The target is the transcription regulator PadR N-terminal domain-containing protein.

Target sequence: MSEYSLKERVQMLTSSLVYGGPMTFEQIKKLDWLKNTSEYGILFYLREAERYEWIKTKCFKGDKPNIYSATAKGRKMADARD

Starting antibody Fv, numbered sequentially along each chain: VH: QVQLQESGPGLVKPSETLSLTCTVSGFSVSSYSNHWVRQAPGKGLEWLGVIYYTGKTNYNTPFTSRLTISVDTSKNQFSLKLSSVTAADTAVYYCARFSNFIFSHWGQGTLVTVSS VL: EIVLTQSPDFQSVTPKEKVTITCRASQSVIFYLHWYQQKPDQSPKLLIKHAKTLQSGIPSRFSGSGSGTDFTLTINSLEAEDAATYYCQQSQGNRNTFGQGTKLEIK

In silico complex, binder last:
């Protein structure tokens, strides 16, 4: 279980996509700060980040994995002082 | 505006407990993880520990037996107690908010001298 | 535990020169490496976040590079006000650590 708040974790995930570029779900799972987070937990953070419009998801048909990327709004959040 | 400010005694006797309080404004102390960092005169920054929004703590290994970090949400404060101090604990003590992988905001720092 | 080792510990530099400070991590921190400036009697100030991103309000003469284990802070055309101590900080794990610091003085 992560010791960070939900708000913090969604911001951290968004910032990881801002600074690390677009990622698949499997690449996101390999981030060290997420290694003890369940797949359901990671998907929940992704959904919350999408609700804030901080990230977007490119979906593909067939076997190609979804690609998650930061939006302009997400980049603005990551660079802002609180 | 986000601000943090340390307060507490500047002089503590050896073997006693060093006690500091960080008063925060512009955010709720329960919304972020909050950290203590110290710096001995002429030395580098040393991370002491954190209190998470859940109230759980994580302390740097050398301090696990002597350090207590706590929070008072009604006063929007978090605190540090370091027991059994020696001259080696003389330092400037900073409180800091951790946000988005960085220490985004720091207090001004307060010098605590451990001396007889 | 991730140990950050900076180089050099100390450097005396002439204004307008280019300065390079390095930070090496004992294990990969990917891009979770940040740089702070600290002047005497002041709290640390964030310069560069996530290896390469300049913090708002920081002069463009500062830049960062690197990924994984080897990181560099560069000051192009040093100014007198840049005399300070510089720290790298990693946030890959739950436990935050700082490098030992690099002190820059103006000749």
């Amino acid at each position: 279980m992560s010791e960070y708040s939900l708000k913090e974790r969604v911001q951290m995930l968004t910032s990881s996509l801002v600074y690390g570029g677009p990622m698949t779900f499997e690449q996101i799972k390999k981030l060290d700060w997420l290694k003890n987070t369940s797949e359901y937990g990671i998907l929940f953070y992704l959904r919350e980040a999408e609700r804030y419009e901080w990230i977007k998801t490119k979906c593909f048909k067939g076997d190609k994995p979804n690609i998650y990327s930061a939006t302009a709004k997400g980049r603005k959040m990551a660079d802002a002082r609180d | 505006q986000v601000q943090l400010q340390e307060s507490g005694p500047g002089l503590v006797k050896p073997s006693e407990t060093l006690s500091l309080t960080c008063t925060v404004s512009g955010f709720s102390v329960s919304s972020y993880s909050n950290h203590w960092v110290r710096q001995a005169p002429g030395k580098g920054l040393e991370w002491l520990g954190v209190i998470y929004y859940t109230g759980k703590t994580n302390y740097n290994t050398p301090f696990t037996s002597r350090l207590t970090i706590s929070v008072d949400t009604s006063k929007n404060q978090f605190s540090l107690k370091l027991s059994s101090v020696t001259a080696a604990d003389t330092a400037v003590y900073y409180c800091a908010r951790f946000s988005n992988f960085i220490f985004s905001h720091w207090g001004q720092g307060t010098l605590v001298t451990v001396s007889s | 535990e991730i140990v950050l080792t900076q180089s050099p510990d100390f450097q005396s530099v002439t204004p307008k020169e280019k300065v390079t400070i390095t930070c090496r991590a004992s294990q990969s921190v990917i891009f979770y490496l940040h740089w702070y400036q600290q002047k005497p009697d002041q709290s640390p100030k964030l310069l560069i976040k996530h290896a390469k991103t300049l913090q708002s309000g920081i002069p463009s003469r500062f830049s960062g590079s690197g990924s994984g284990t080897d990181f560099t802070l560069t000051i192009n055309s040093l100014e007198a006000e840049d005399a300070a101590t510089y720290y790298c900080q990693q946030s890959q794990g739950n436990r935050n650590t700082f490098g030992q610091g690099t002190k820059l003085e103006i000749k």

All structures and outcomes here are computed predictions, not measurements.

## Round 1: heavy 104

Heavy serine 104, in CDR-H3, grazed target Arg81 and was mutated to arginine. The modelled interface improved, and the variant became the current lead. Arginine brushed target Ala78, Ala80, Arg81 and Asp82, so its longer reach toward the target's C-terminal tail may have helped.

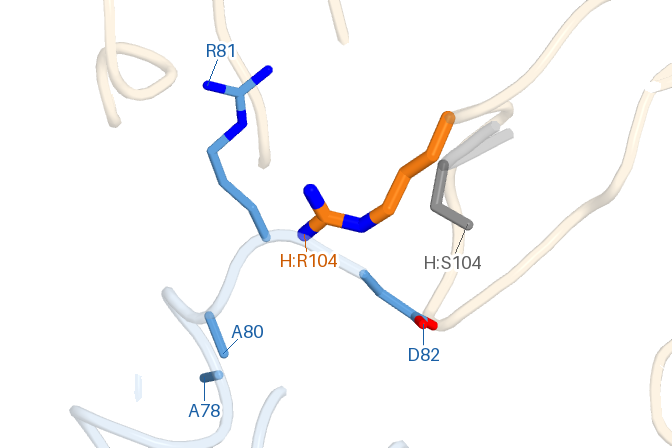
Heavy serine 104 (gray) to arginine (orange), with target Ala78, Ala80, Arg81 and Asp82 (blue). Only one of the repeated predictions is pictured each time, with dashes for its possible hydrogen bonds; only those that persist from model to model count as bonds in the text.

## Round 2: heavy 101

The mutation was heavy phenylalanine 101 to tyrosine, where the CDR-H3 ring rested against target Met12 and Trp33. It was predicted to destabilize the complex severely and was dropped. The variant could not be placed reliably; this hydrophobic patch may be unable to accommodate a hydroxyl.

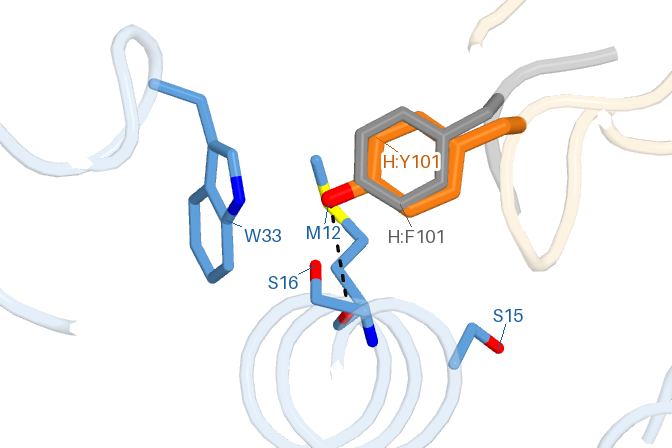
Heavy phenylalanine 101 to tyrosine, near target Met12 and Trp33.

## Round 3: light 31

Light phenylalanine 31, in CDR-L1, lay across target Ser16, Tyr19, Gly20 and Met23 and was changed to tyrosine. The modelled interface deteriorated, so phenylalanine stayed. No dependable structure emerged, but a ring lying close against a helix plausibly leaves little room for an added hydroxyl.

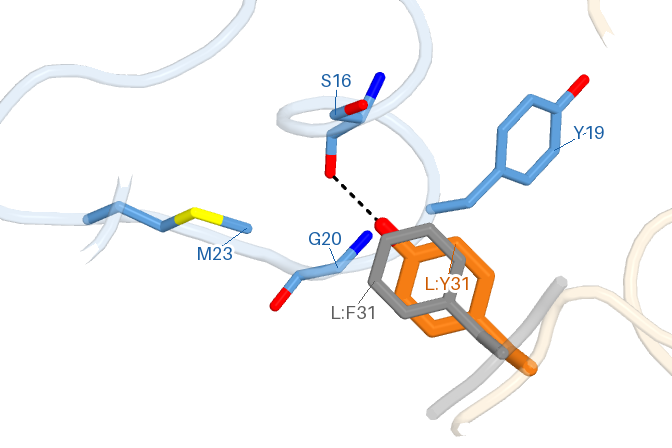
Light phenylalanine 31 to tyrosine, with target Ser16, Tyr19, Gly20 and Met23.

## Round 4: light 92

Light glutamine 92, a CDR-L3 residue touching target Asp32, became glutamate. The mutation was computed to be neutral and was not kept. Glutamate hydrogen-bonded to the backbone of target Asp32, and light Lys49 to target Tyr19. Repulsion between the neighboring carboxylates may have cancelled these gains.

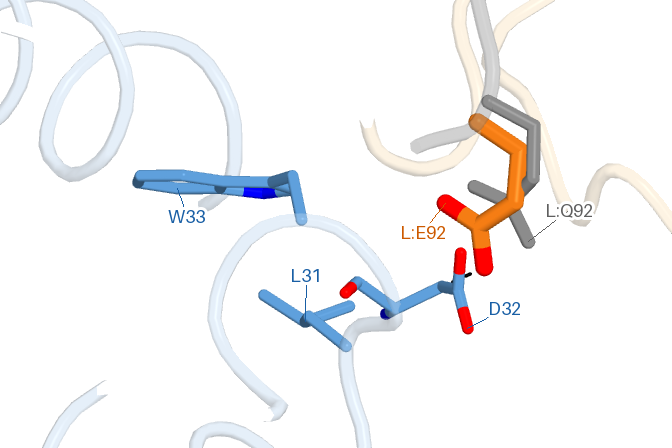
Light glutamine 92 to glutamate, beside target Leu31, Asp32 and Trp33.

## Round 5: light 50

In CDR-L2, light histidine 50 leaned on target Tyr19 and was mutated to threonine. This was computed to be highly unfavorable and was discarded. The new binding geometry was uncertain, though a short, branched side chain probably could not cover the tyrosine as a ring did.

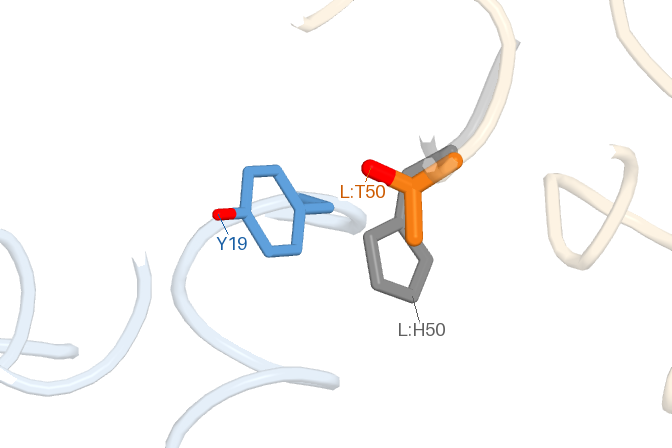
Light histidine 50 to threonine, with target Tyr19.

## Round 6: heavy 52

Heavy tyrosine 52, in CDR-H2, sat against target Glu3 and Tyr4 and was changed to phenylalanine. The modelled interface held steady, and the current lead was retained. Phenylalanine made the same contacts, suggesting that the hydroxyl contributed little.

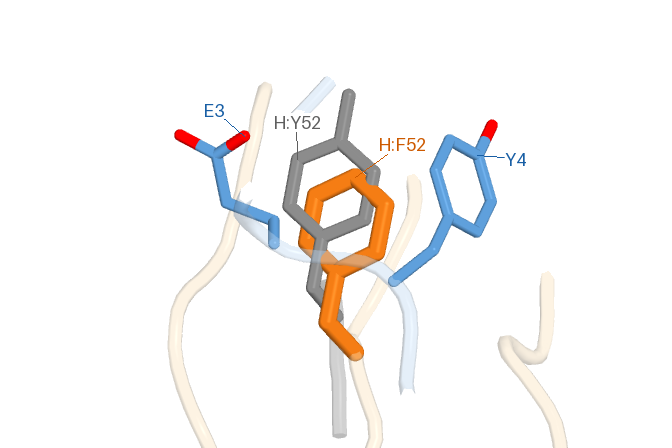
Heavy tyrosine 52 to phenylalanine, with target Glu3 and Tyr4.

## Round 7: heavy 104

Heavy arginine 104, which skimmed target Ala78, Ala80, Arg81 and Asp82, was mutated to valine. Predicted stability was about the same, so arginine stayed. Valine and heavy Ile102 settled against target Asp82, while heavy Tyr32 hydrogen-bonded to target Arg81. These contacts may have made up for the lost reach, and a positive charge appeared unnecessary here.

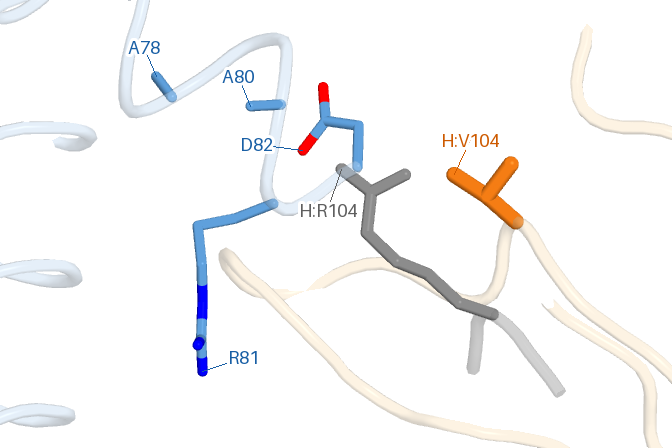
Heavy arginine 104 to valine, with target Ala78, Ala80, Arg81 and Asp82.

## Round 8: light 49

Light lysine 49, a framework residue salt-bridged to target Asp79, became glutamine. The computed effect was negligible, and the mutation was not carried forward. Glutamine lay against target Tyr19 and hydrogen-bonded to it, and heavy Tyr32 met target Glu8, apparently an even trade for the salt bridge.

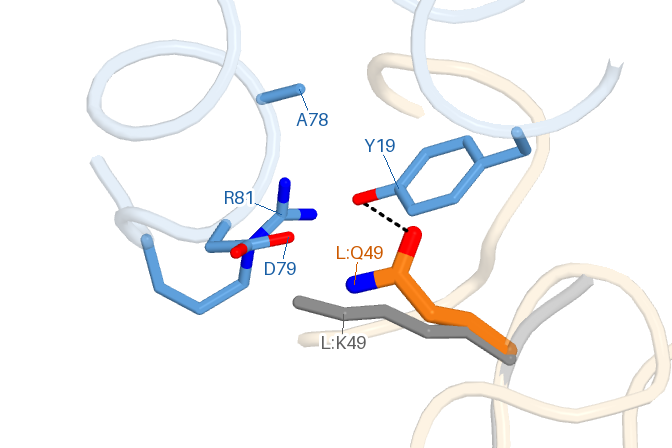
Light lysine 49 to glutamine, near target Tyr19 and Asp79.

## Round 9: light 32

Light tyrosine 32 was mutated to lysine. This CDR-L1 tyrosine had hydrogen-bonded to target Ser16 and Trp33, with its ring against the tryptophan. The modelled interface deteriorated sharply, and tyrosine was kept. Lysine's contacts could not be assigned, but a flexible, charged chain seemed a poor substitute for a ring with a precisely held hydroxyl.

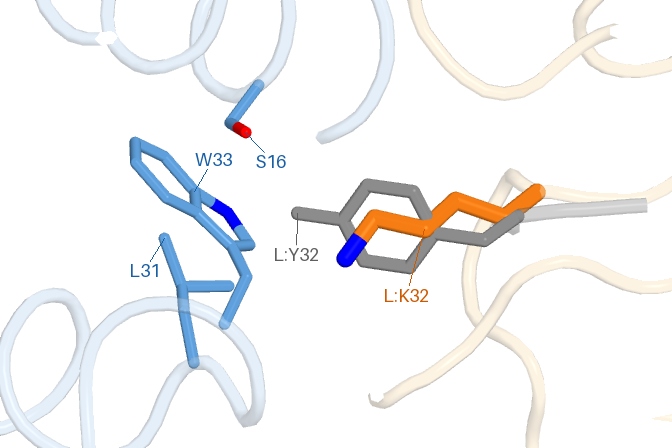
Light tyrosine 32 to lysine, with target Ser16, Leu31 and Trp33.

## Round 10: heavy 52 and light 32

This round paired heavy tyrosine 52 to phenylalanine with light tyrosine 32 to leucine. The former had touched target Glu3 and Tyr4, the latter target Ser16 and Trp33. The pair was predicted to destabilize the complex greatly and was rejected. No trustworthy structure resulted. Since the heavy mutation alone was neutral in round 6, the likely cause was leucine, which lacks both ring and hydroxyl.

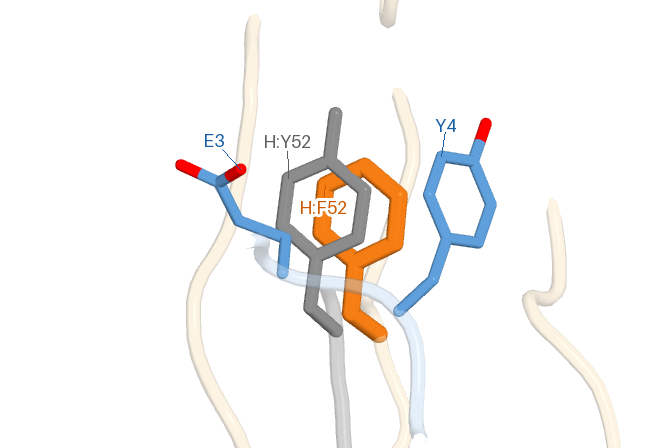
Heavy tyrosine 52 to phenylalanine, beside target Glu3 and Tyr4.

## Round 11: heavy 100

Heavy asparagine 100, in CDR-H3, hydrogen-bonded to target Ser15 and was changed to lysine. The modelled interface improved greatly, making this the current lead. Lysine ran along target Gln11 and Met77, hydrogen-bonded to the backbone of target Met77 and Ala80, and formed a salt bridge with target Asp82. Heavy Arg104 also gained a hydrogen bond to the target's Ala80 backbone. Lysine's length probably delivered its charge to a helix end, where exposed carbonyls and a nearby carboxylate suit a cation.

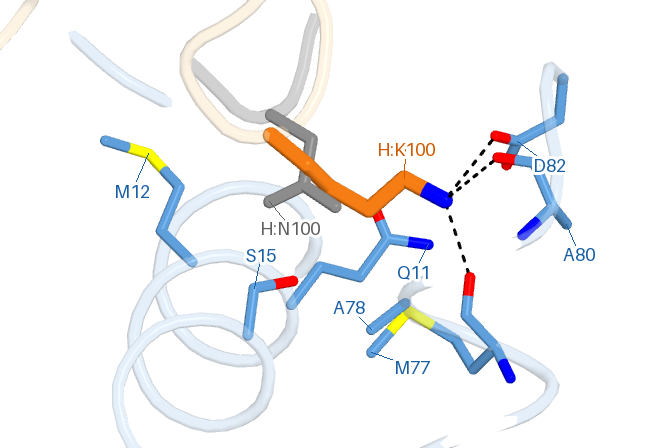
Heavy asparagine 100 to lysine, with target Gln11, Ser15, Met77, Ala80 and Asp82.

## Round 12: light 32 and 92

Light tyrosine 32 to tryptophan was combined with light glutamine 92 to methionine. The tyrosine had engaged target Ser16 and Trp33, and the glutamine target Asp32. The combination was computed to be strongly unfavorable and was set aside. Its geometry was unresolved. Added bulk and a lost hydroxyl at light 32 would fit the earlier rounds, but neither mutation was tested alone.

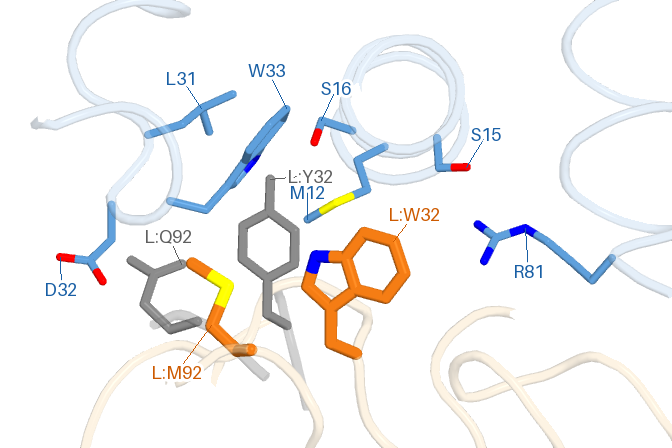
Light tyrosine 32 to tryptophan and light glutamine 92 to methionine, near target Ser16, Asp32 and Trp33.

## Round 13: heavy 104 and light 53

The mutations were heavy arginine 104 to glutamine and light threonine 53 to alanine. Arginine had touched target Arg81 and hydrogen-bonded to the target's Ala80 backbone; threonine, in CDR-L2, had touched target Tyr19. Together they were predicted to stabilize the complex, and both entered the current lead. Glutamine stayed against target Arg81 without that hydrogen bond, alanine still met target Tyr19, and light Lys49 gained a hydrogen bond to the target's Asp79 backbone. These contacts did not clearly explain the gain, and neither mutation could be credited separately.

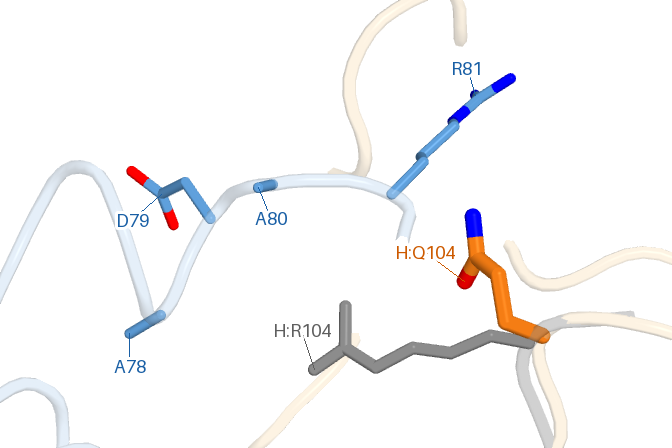
Heavy arginine 104 to glutamine, near target Asp79, Ala80 and Arg81.

## Round 14: heavy 33 and 52

Heavy serine 33 to asparagine accompanied heavy tyrosine 52 to threonine. The serine, in CDR-H1, had hydrogen-bonded through its backbone to target Glu8, while the tyrosine covered target Glu3 and Tyr4. The modelled interface deteriorated badly, and neither was kept. With no reliable structure, crowding at heavy 33 and loss of the ring at heavy 52 both remained possible causes.

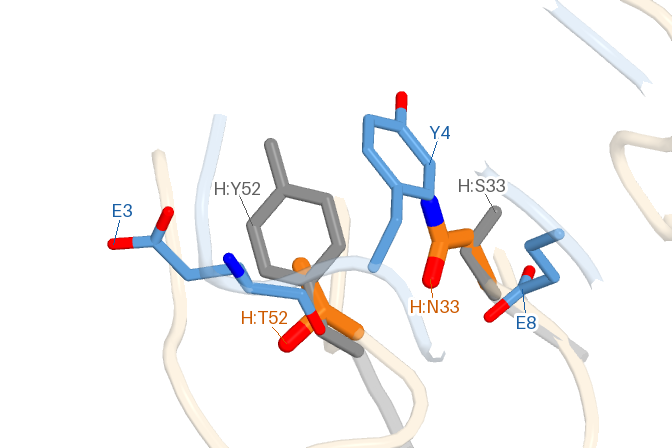
Heavy serine 33 to asparagine and heavy tyrosine 52 to threonine, overlaid on the earlier design's pose, with target Glu3, Tyr4 and Glu8.

## Round 15: light 50

Light histidine 50, still against target Tyr19, was mutated to phenylalanine. This was computed to be favorable and joined the current lead. Phenylalanine kept the contact, although light Lys49 lost its salt bridge to target Asp79. Taken with threonine's result, this suggested that the site preferred a ring, especially a larger, less polar one.

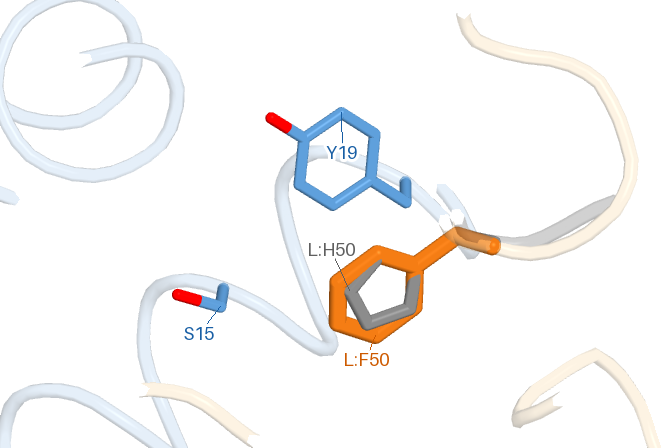
Light histidine 50 to phenylalanine, with target Ser15 and Tyr19.

## Round 16: heavy 100 and 104

This round changed heavy lysine 100 to phenylalanine and heavy glutamine 104 to glycine. Lysine had engaged target Gln11, Met77, Ala80 and Asp82, and glutamine target Arg81. The pair was predicted to destabilize the complex and was dropped. Phenylalanine touched target Tyr4, Glu8, Gln11, Met12 and Arg81, while glycine only grazed target Asp82. Neighboring contacts shifted, with heavy Arg97 losing its salt bridge to target Asp82 and heavy Ser33 its hydrogen bond to target Glu8. The new packing probably did not repay the lost polar bonds, though the mutations' effects could not be separated.

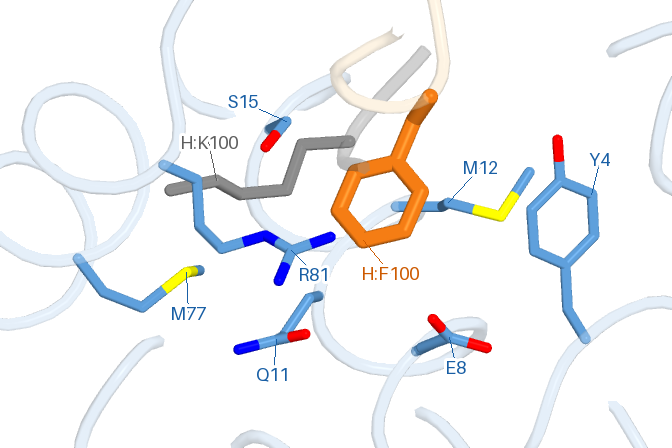
Heavy lysine 100 to phenylalanine, near target Tyr4, Glu8, Gln11, Met12, Met77 and Arg81.

## Round 17: heavy 101

Heavy phenylalanine 101, resting on target Met12 and Trp33, became valine. The modelled interface deteriorated steeply, so phenylalanine stayed. Valine reached target Met12 but not Trp33, and new contacts elsewhere with target Ser5, Glu8 and Ala78 did not compensate. Given tyrosine's result, the patch appeared to need a side chain both large and nonpolar.

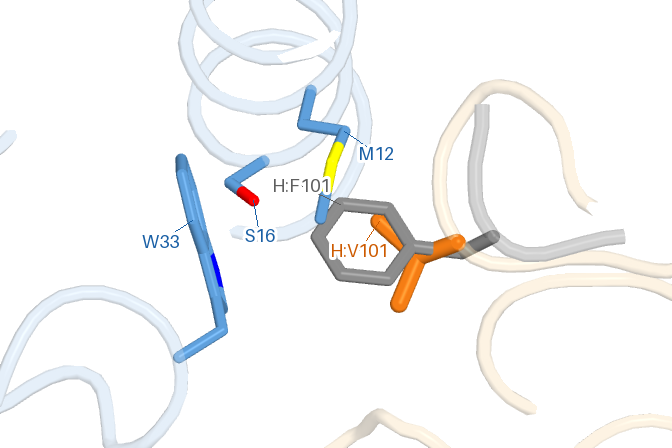
Heavy phenylalanine 101 to valine, with target Met12, Ser16 and Trp33.

## Final design

The best design came from round 15 and was computed to be far more favorable than the start, with a confidently modelled interface. It carried heavy asparagine 100 to lysine, heavy serine 104 to glutamine, light histidine 50 to phenylalanine and light threonine 53 to alanine.

Final sequence: VH: QVQLQESGPGLVKPSETLSLTCTVSGFSVSSYSNHWVRQAPGKGLEWLGVIYYTGKTNYNTPFTSRLTISVDTSKNQFSLKLSSVTAADTAVYYCARFSKFIFQHWGQGTLVTVSS VL: EIVLTQSPDFQSVTPKEKVTITCRASQSVIFYLHWYQQKPDQSPKLLIKFAKALQSGIPSRFSGSGSGTDFTLTINSLEAEDAATYYCQQSQGNRNTFGQGTKLEIK

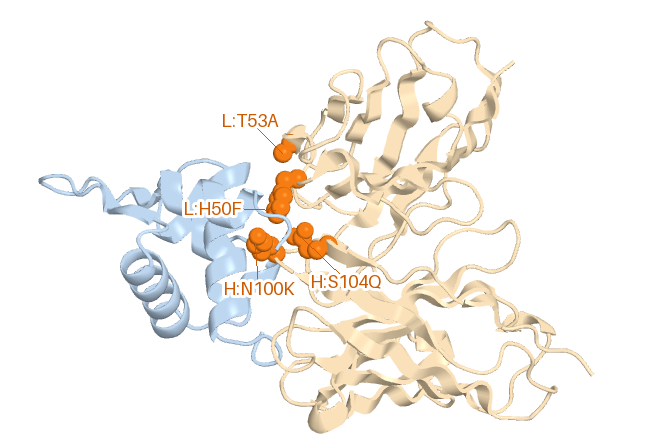
The final complex, with the target pale blue, the binder pale orange and side chains that differ from the start as orange spheres.

## What the predictions favor

The predictions favor aromatic residues against the target's helices: phenylalanine at heavy 101 for target Met12 and Trp33, tyrosine at light 32 for target Ser16 and Trp33, and phenylalanines at light 31 and 50 around target Gly20 and Tyr19. They also favor lysine at heavy 100, long enough to reach target Asp82 and the nearby backbone.

Heavy 104 accepted varied side chains, light 49 and 92 each tolerated a polar substitute, and heavy 52 did not need its hydroxyl. The predictions argue against adding a hydroxyl at heavy 101 or light 31, replacing the ring at heavy 101 or light 50 with a small branched residue, and giving up the tyrosine at light 32.